# Designing an antibody Fv against a Shewanella MqsR family toxin

The starting design is an antibody Fv of 235 residues, modelled against an MqsR family toxin from a type II toxin-antitoxin system of Shewanella.

Target: MVTSKRKPTYNLTSIQKALKTVKTLKMTFSARRDATDLGFDDQDVISAIQSIQAKDFYKTMPSIDPSYPYQDVYKFMYKELYIYIKFQDINGSFVVSFKEV

Starting design: VH: EVQLVESGGGLVQPGGSLRLSCVASGFTFSSNSFNWVRQAPGKGLEWLSYIFRDGSYKYYADSVKGRFTISRDNAKNSMYLQMNSLRAEDTAVYYCVRDDRRILGGEIVIESMSWGQGTLVTVSS VL: DIVMTQSPLSLPVTPGEPASISCRSSQSLEDFGDNYLDWYLQKPGQSPQLLIYLASNRLSGVPDRFSGSGSGTDFTLKISRVEAEDVGVYYCMQSLYEPTFGQGTRLEIK

This is the structural model for those sequences.
């Protein structure tokens, strides 16, 4: 019997290419506030995203509305903080959610 | 004795401009983010804009995007709303709102949310 | 924009009786287990004041007769025993996205 871990919905490298500049970063309002409260500017968030490795994948979450795409969650250490970053494709653009563990 | 005092409201013609000010006292101004919220006479609340504590990020409601600009001057304990291309539907009391939100131990905690008294803007020919 | 719908819009209450106000959002307000829904009260002639944040957390100094509940898209503010000082307009607001308010519920003593 083969057991598989849940796989990401999105290719990580494609996410990292799409979200490599402050101009392309899209965050929820709450995520921007959380990041700022932790001392992260947009460049810090981008640098954190660029540091994600495939092993940091945590889980895929279904959207509450099944007509929306799945959401991929990564959990990793960045600047001595454990953080969750969640990616979801909304209308062809990745939107970033951010939270400290 | 937290105080937020708005000023700069008044009567202005459609297409005109006004600059609102919010002067703060009784707390460390540079440690807080701020909102502008308005209320048309006899109507509900409408959020307009948000500025982060260091001025690094600014957000706008679709109804004012491109016409209004939020700013702050931490040395003067002041926040501003520059309002351009004003319309009759911009007639409202405008409130300055302090955001005292923090993350403590991974949890969001709000200790207070201070509102000013408001300043009336009337857009009429 | 996220539409916030309150009901009822007018709520006459006998003093000492409970009151309940509903708020529904056009999208889920849940993210990472938190629900980004706040409740405000605007008393007559005053600026609004925050009562409840993140659906259920009472702000310091708010009486324990106020409670918030709900998750996802459906939220409720309850007042266990209405007092004369509770008169005013109650607003829900979401802050997961750029903030939007409900249309308000006017609570009055009858």
């Amino acid at each position: 019997m083969v057991t598989s871990k849940r796989k990401p919905t999105y290719n990580l490298t494609s996410i990292q290419k799409a979200l490599k500049t402050v101009k392309t970063l899209k965050m929820t309002f709450s995520a921007r506030r959380d990041a700022t409260d932790l001392g992260f500017d947009d460049q810090d968030v981008i640098s954190a995203i660029q540091s994600i490795q495939a092993k940091d994948f945590y889980k895929t979450m279904p959207s509450i509305d099944p007509s929306y795409p799945y959401q991929d969650v990564y959990k990793f250490m960045y600047k001595e903080l454990y953080i969750y970053i969640k990616f979801q494709d909304i209308n062809g653009s990745f939107v970033v959610s951010f939270k400290e563990v | 004795e937290v105080q937020l005092v708005e000023s700069g409201g008044g009567l202005v013609q459609p297409g005109g401009s006004l600059r609102l000010s919010c002067v703060a006292s009784g707390f460390t101004f540079s440690s807080n983010s701020f909102n502008w919220v308005r209320q048309a006479p006899g109507k509900g609340l409408e959020w307009l804009s948000y500025i982060f504590r260091d001025g690094s990020y600014k957000y706008y409601a679709d109804s004012v995007k491109g016409r209004f600009t939020i700013s702050r001057d931490n040395a003067k304990n002041s926040m501003y709303l520059q309002m351009n291309s004003l319309r009759a539907e911009d007639t409202a009391v405008y409130y300055c709102v302090r955001d005292d939100r923090r993350i403590l131990g991974g949890e969001i905690v709000i200790e207070s949310m201070s509102w000013g008294q408001g300043t009336l803007v009337t857009v009429s020919s | 924009d996220i539409v916030m719908t309150q009901s009822p819009l007018s709520l006459p209450v006998t003093p000492g009786e409970p009151a309940s106000i509903s708020c529904r959002s056009s999208q889920s307000l849940e993210d990472f287990g938190d629900n980004y829904l706040d409740w405000y009260l605007q008393k007559p002639g005053q600026s609004p004041q925050l009562l409840i944040y993140l659906a259920s957390n009472r702000l310091s100094g708010v009486p324990d007769r106020f409670s918030g509940s709900g998750s996802g898209t459906d939220f409720t503010l309850k007042i266990s025993r209405v007092e004369a000082e509770d008169v005013g307009v109650y607003y829900c607001m979401q802050s997961l996205y750029e903030p939007t308010f409900g249309q308000g519920t006017r609570l009055e003593i009858k």

Residues marked H: or L: belong to the antibody's heavy or light chain, numbered sequentially along each, and unprefixed residues belong to the target. All structures and outcomes here come from computation, with no experimental measurement behind them.

The heavy chain sits on a target helix that includes Phe29 through Asp37. From CDR-H2, H:Tyr50, H:Phe52, H:Tyr57 and H:Tyr59 lie along this helix, while H:Asp99 and H:Arg101 of CDR-H3 pair with its charged side chains. The light chain meets the beginning of the helix through CDR-L3 and reaches neighbouring strands through CDR-L1, where L:Asp31 forms a salt bridge with Lys86 and L:Phe32 rests against Tyr84 and Lys99. Each candidate is built from, and compared with, the best design so far, called the parent.

1. L:Phe32Arg, in CDR-L1, is predicted to improve binding. Arginine keeps the phenylalanine's contact with Tyr84 and Lys99 and adds a hydrogen bond to the backbone of Glu100. Its long stem can lie against other side chains while its tip donates a hydrogen bond, a combination that probably suits this site. L:Asp31 also gains a salt bridge with Lys99, and L:Gln27 meets Tyr68. This candidate becomes the parent.

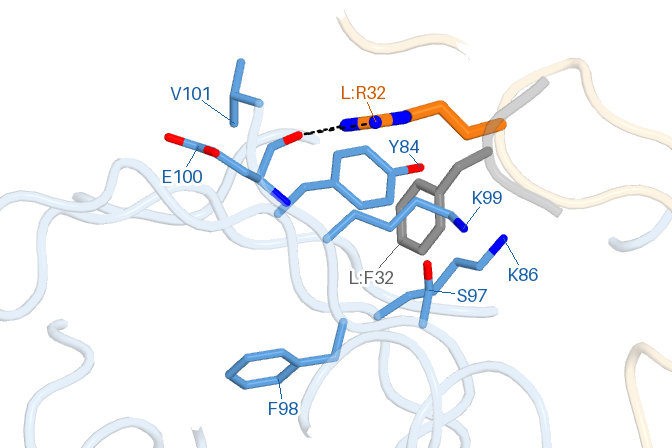
L:Phe32Arg near target Tyr84, Lys99 and Glu100, with the old side chain in gray, the new one in orange and target residues in blue. In every panel, a dashed line is a polar contact in that particular model; the text counts only contacts that most of the models share.

2. Pairing H:Phe52Tyr with H:Tyr57Phe in CDR-H2 gives a better predicted binder. H:Tyr52 retains the contact with Thr36 and now reaches Asp37, to which it hydrogen bonds. In the parent, H:Tyr57 leans on Arg32, whereas H:Phe57 spreads across Phe29, Arg32, Arg33 and Thr36. The salt bridge from H:Asp99 to Arg33 is lost. A hydroxyl facing an acid and a plain ring covering the helix are both plausible gains, but their shares cannot be separated. Both changes carry forward.

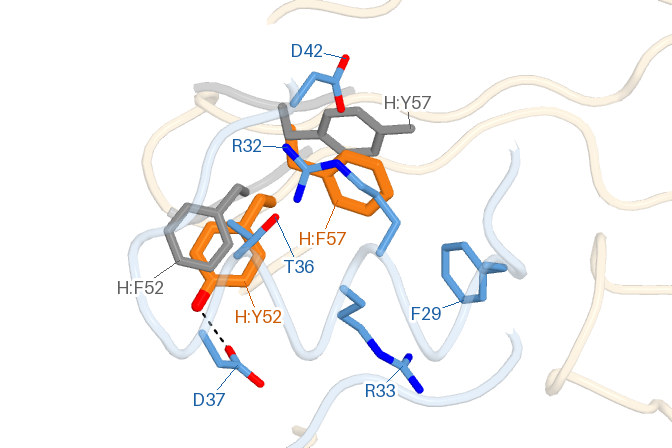
H:Phe52Tyr and H:Tyr57Phe beside target Phe29, Arg32, Arg33, Thr36 and Asp37.

3. L:Tyr36Trp, in CDR-L1, is predicted to destabilize the complex greatly. The parent's tyrosine touches Ser30 and hydrogen bonds to Lys99, and tryptophan preserves only the Ser30 contact. The backbone hydrogen bond between L:Leu96 and Ser30 also disappears, which suggests that the larger ring disturbs the fit of neighbouring CDR-L3. The tyrosine stays.

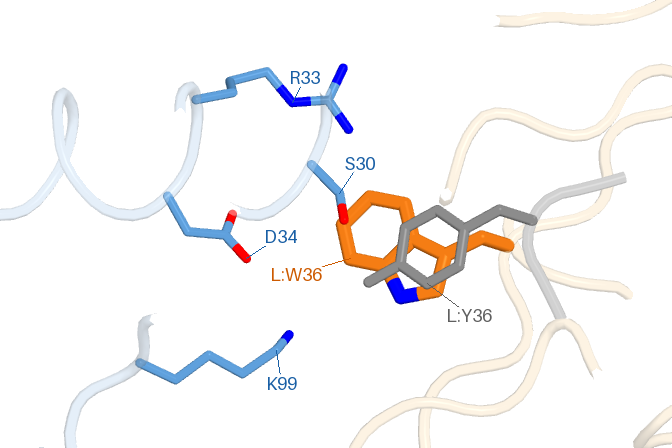
L:Tyr36Trp among target Ser30, Arg33, Asp34 and Lys99.

4. With L:Leu96His and L:Tyr97Trp in CDR-L3, the design ranks better. Histidine preserves the leucine's backbone hydrogen bonds with Phe29 and Ser30, and adds a side-chain hydrogen bond to Ser30 and contact with Thr28. Tryptophan lies against Thr28 much as tyrosine does. Elsewhere, L:Asp31 settles against Ser97 and L:Ser95 against Phe29. The polar histidine looks well suited to these small hydroxyl-bearing residues, though the broader tryptophan ring may contribute too. The pair joins the parent.

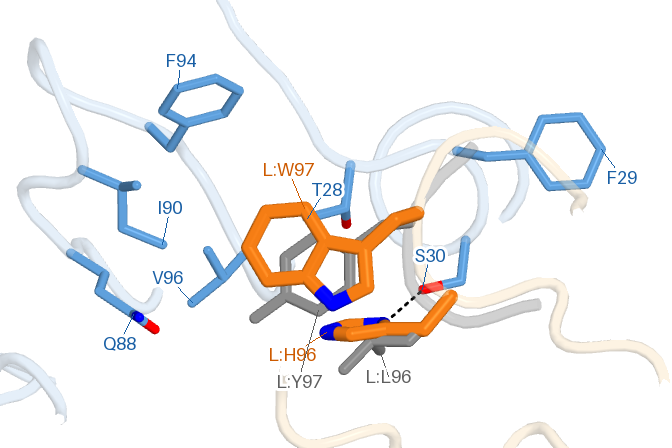
L:Leu96His and L:Tyr97Trp near target Thr28, Phe29 and Ser30.

5. H:Phe57Asp ranks far worse. Aspartate makes a salt bridge with Arg32, but gives up the ring's broad coverage of the helix and sits near the like charge of Asp42. H:Tyr52 also loses its hydrogen bond to Asp37. Salt bridges appear elsewhere, from H:Asp99 to Arg33 and from L:Asp34 to Lys99, without rescuing the design. Covering this surface seems to matter more than matching its charge, and H:Phe57 is retained.

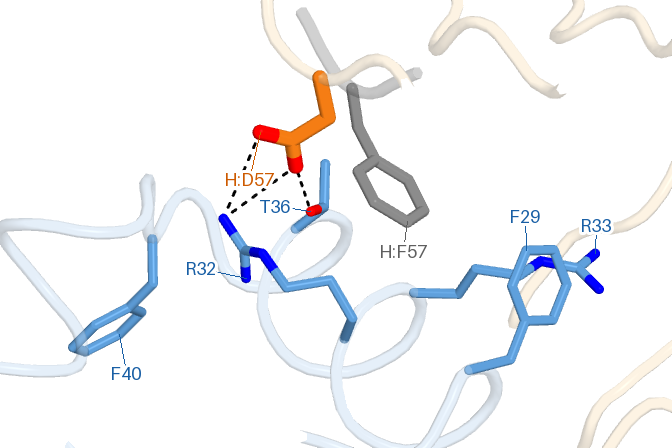
H:Phe57Asp facing target Phe29, Arg32, Arg33 and Thr36.

6. L:Asp31Arg is predicted to impair binding severely. In the parent, this CDR-L1 aspartate forms salt bridges with Lys86 and Lys99 and hydrogen bonds to Ser97, despite lying near the acidic Asp34. The arginine cannot be placed reliably, so its contacts are unknown. A bulky positive group would likely be repelled by the lysines that favor aspartate. The change is dropped.

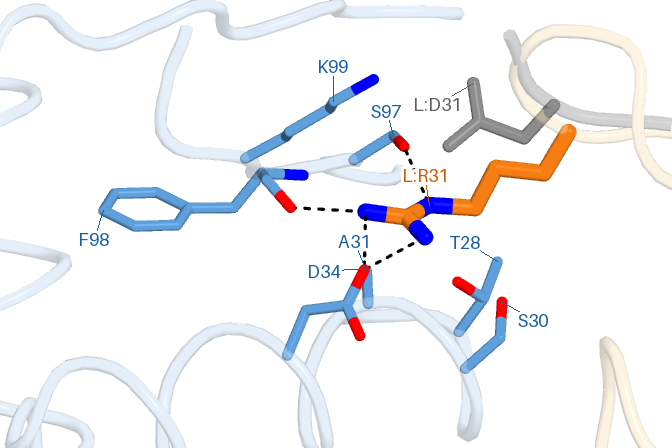
L:Asp31Arg in the region of target Ser30, Asp34, Ser97 and Lys99.

7. H:Tyr52Lys makes a much poorer predicted binder. Lysine still touches Thr36 and exchanges the hydrogen bond to Asp37 for a salt bridge, but it no longer lies snugly against that residue. An exposed ion pair often gains little over contact with water, and a flexible chain probably covers the helix less well than a ring. The parent keeps tyrosine.

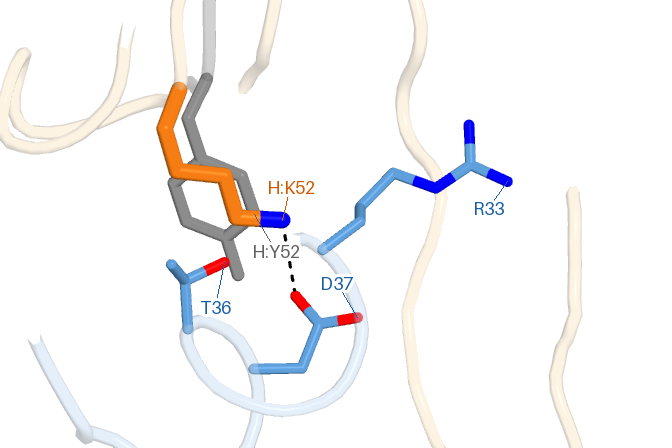
H:Tyr52Lys next to target Arg33, Thr36 and Asp37.

8. L:Arg32Phe, which restores the starting residue, is predicted to be strongly deleterious. The ring touches more of the strands, adding Lys86, Ser97 and Phe98 to Tyr84 and Lys99, yet it cannot hydrogen bond to the Glu100 backbone. H:Phe57 also slips from Arg33 and Thr36, and L:Asp31 loses close contact with Ser97, although H:Asp99 regains Arg33. Arginine may therefore help position the whole Fv, and it stays.

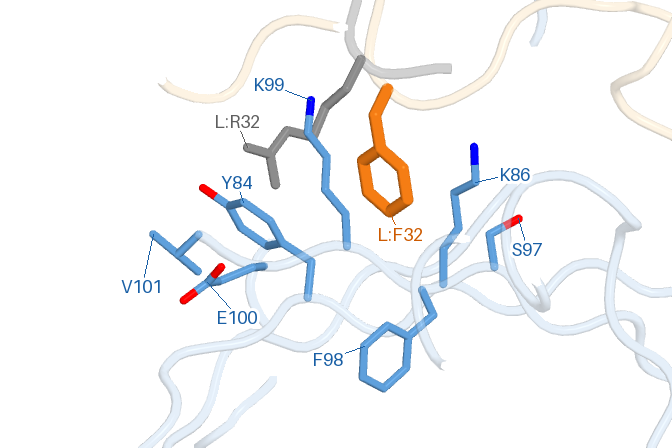
L:Arg32Phe by target Tyr84, Lys86, Ser97, Phe98, Lys99 and Glu100.

9. Together, H:Arg101Tyr in CDR-H3 and L:Ser95Tyr in CDR-L3 are predicted to be about neutral. H:Tyr101 stays against Arg33 but lacks the arginine's salt bridges with Asp34 and Asp37. It also removes a positive charge from beside Arg33, which now pairs with H:Asp99. L:Tyr95 touches Phe29, as the serine does. Lost attraction and relieved repulsion may cancel, or the light-chain change may offset a cost in the heavy chain. Neither change is adopted.

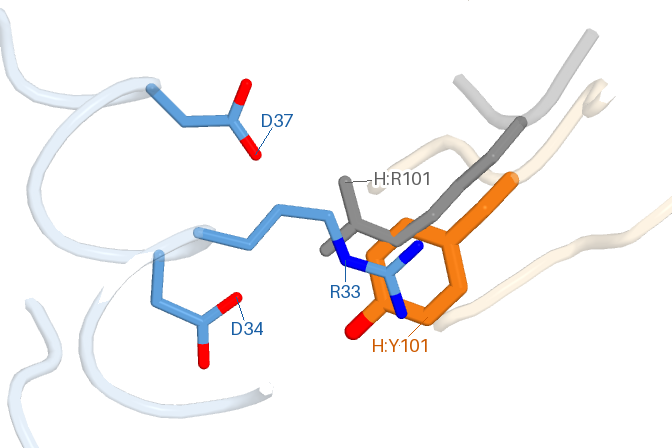
H:Arg101Tyr near target Arg33, Asp34 and Asp37.

10. H:Tyr59Arg, in CDR-H2, ranks worse. Arginine maintains contact with Phe29 and adds a hydrogen bond to the Met27 backbone, while H:Phe57 loses Thr36. In the light chain, L:Asp34 pairs with Lys99 and L:Tyr36 hydrogen bonds to Asp34. The added polar contacts do not explain the decline, though an aromatic ring may simply be the better partner for Phe29. The parent is unchanged.

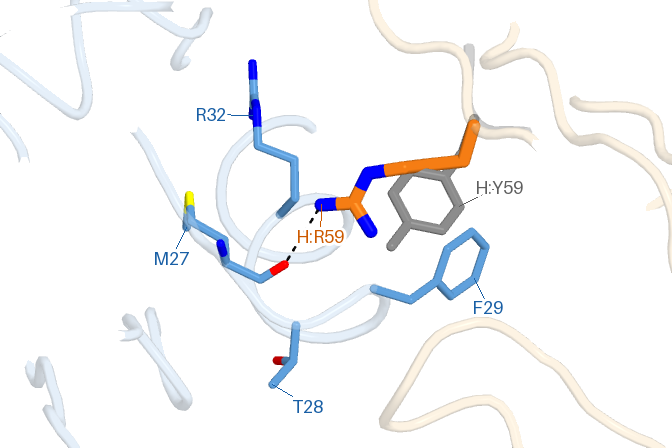
H:Tyr59Arg alongside target Met27, Thr28, Phe29 and Arg32.

11. Combining H:Ser56Gln with L:Arg32Glu is predicted to destabilize the complex substantially. The CDR-H2 serine only grazes Thr36, and glutamine finds no lasting partner. L:Glu32 remains against Tyr84 and Lys99, but makes no salt bridge with the lysine and loses the hydrogen bond to Glu100. A carboxylate cannot donate to a backbone carbonyl, which makes this the likelier cause, though the glutamine is not tested alone. Both are discarded.

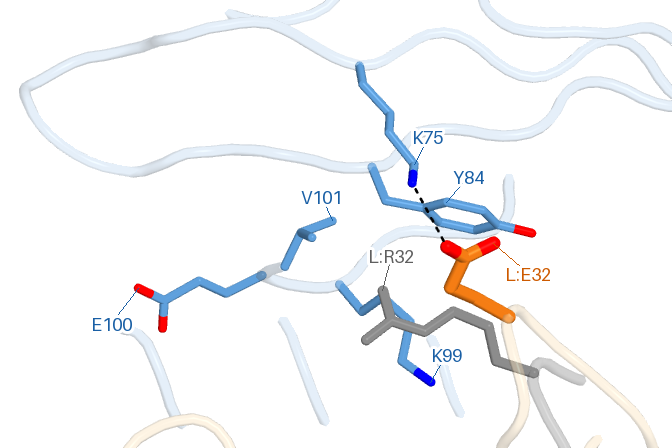
L:Arg32Glu near target Tyr84, Lys99 and Glu100.

12. A far poorer predicted binder results from H:Tyr59Phe with L:Arg32Leu. H:Phe59 preserves the contact with Phe29, and L:Leu32 those with Tyr84 and Lys99. However, the Glu100 hydrogen bond is gone, and L:Asp31 loses its salt bridge with Lys99 and its close fit to Ser97. Leucine appears to imitate only the nonpolar stem of arginine, although the missing hydroxyl at H:59 may also carry a cost. The parent stands.

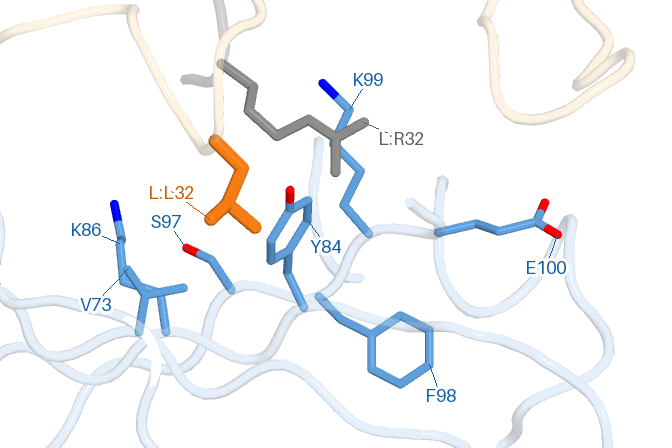
L:Arg32Leu among target Tyr84, Lys86, Ser97, Lys99 and Glu100.

13. H:Arg53Tyr and L:Arg32Ile together rank much worse. In this parent, H:Arg53 of CDR-H2 only brushes Asp37, and tyrosine makes no consistent target contact. Isoleucine rests on Tyr84 and Lys99 with no bond to Glu100. This again suggests that nonpolar contact is insufficient at L:32, though the heavy-chain change could share the blame. Neither is kept.

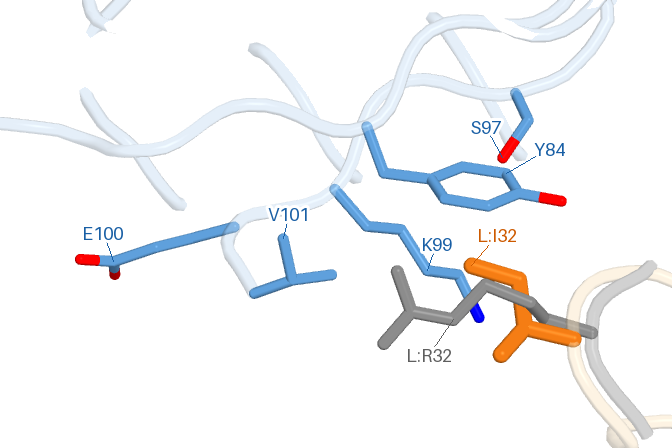
L:Arg32Ile beside target Tyr84, Ser97, Lys99 and Glu100.

14. L:Arg32Asn with L:Ser95Tyr is predicted to impair binding sharply. Asparagine can donate hydrogen bonds but is apparently too short here, since it misses Glu100 and only skims Tyr84, Lys86 and Lys99. L:Tyr95 keeps the Phe29 contact, and L:Glu30 newly meets Ile64. The same tyrosine appears in the neutral candidate 9, so suspicion falls mainly on the asparagine. The pair is set aside.

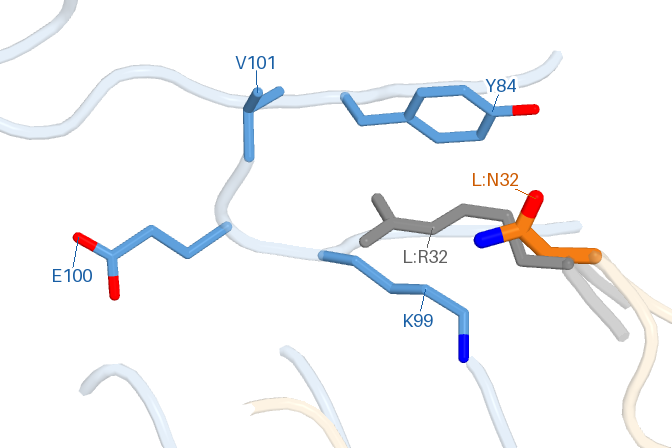
L:Arg32Asn facing target Tyr84, Lys99 and Glu100.

15. The combination of L:Arg32Phe and L:His96Asn is predicted to be highly deleterious. Asparagine reproduces the histidine's hydrogen bonds with Phe29 and Ser30 but not its contact with Thr28. Phenylalanine again spreads over the strands without bonding to Glu100, while L:Asp31 loses its Lys99 salt bridge and H:Phe57 leaves Arg33. Because L:Arg32Phe alone ranks far worse in candidate 8, this result says little about the asparagine. Neither change carries forward.

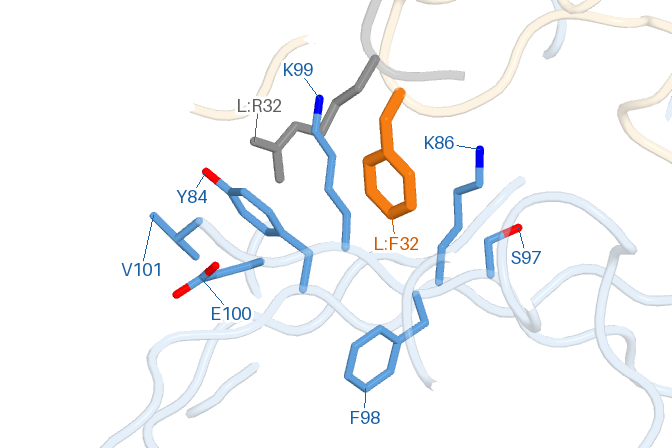
L:Arg32Phe near target Tyr84, Ser97, Phe98, Lys99 and Glu100.

16. H:Tyr50His with H:Tyr59Phe, both in CDR-H2, gives a poorer predicted binder. Both new rings still touch Phe29, but the smaller histidine no longer reaches Arg33. That lost contact is a plausible cause, although the effect of removing the hydroxyl at H:59 is not isolated. Both tyrosines remain.

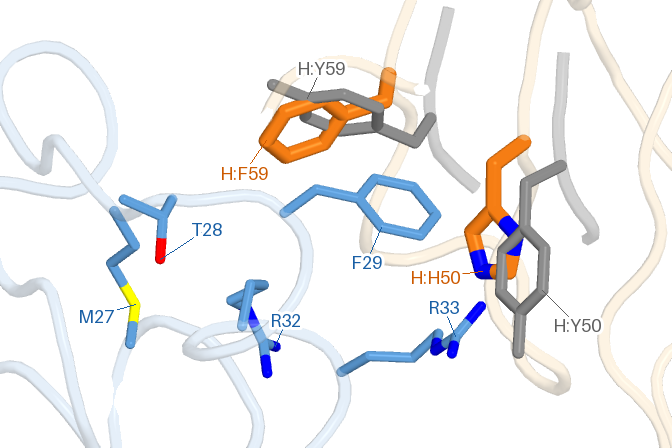
H:Tyr50His and H:Tyr59Phe around target Phe29, Arg32 and Arg33.

The best design overall is candidate 4, which carries H:Phe52Tyr, H:Tyr57Phe, L:Phe32Arg, L:Leu96His and L:Tyr97Trp. It is a far better predicted binder than the starting design, and its interface is modelled with confidence.

Final design: VH: EVQLVESGGGLVQPGGSLRLSCVASGFTFSSNSFNWVRQAPGKGLEWLSYIYRDGSFKYYADSVKGRFTISRDNAKNSMYLQMNSLRAEDTAVYYCVRDDRRILGGEIVIESMSWGQGTLVTVSS VL: DIVMTQSPLSLPVTPGEPASISCRSSQSLEDRGDNYLDWYLQKPGQSPQLLIYLASNRLSGVPDRFSGSGSGTDFTLKISRVEAEDVGVYYCMQSHWEPTFGQGTRLEIK

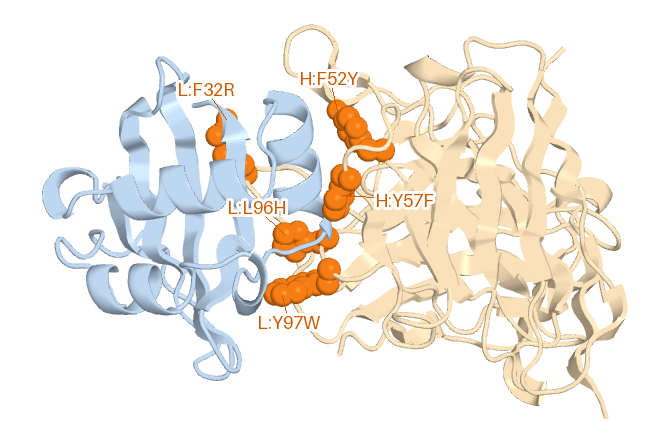
The whole final complex, with the target in pale blue, the binder in pale orange and side chains that differ from the start as orange spheres.

Along the target helix, the predictions favor aromatic coverage: H:Tyr50 and H:Tyr59 around Phe29, H:Phe57 stretching from Phe29 to Thr36, and H:Tyr52 hydrogen bonding to Asp37. Charged replacements at H:52, H:57 and H:59 rank worse even when they add a salt bridge or hydrogen bond. H:Arg101 pairs with Asp34 and Asp37, but can be replaced without net predicted loss when L:Ser95Tyr accompanies the change.

At the beginning of the helix, the predictions favor L:His96 and L:Trp97 as a pair against Thr28, with the CDR-L3 backbone hydrogen bonded to Phe29 and Ser30. Nearby, L:36 does better with a tyrosine that reaches Lys99 than with a bulkier tryptophan.

On the strands, they favor an acid at L:31 for Lys86 and Lys99, and a long hydrogen-bond donor at L:32 that lies along Tyr84 and Lys99 and reaches the Glu100 backbone. Only arginine does this among the residues tried, and every candidate that replaces it ranks far worse, though most carry a second change. The predictions argue against reversing the charge at L:31, putting a nonpolar, short or acidic side chain at L:32, and trading the rings on the helix for charges.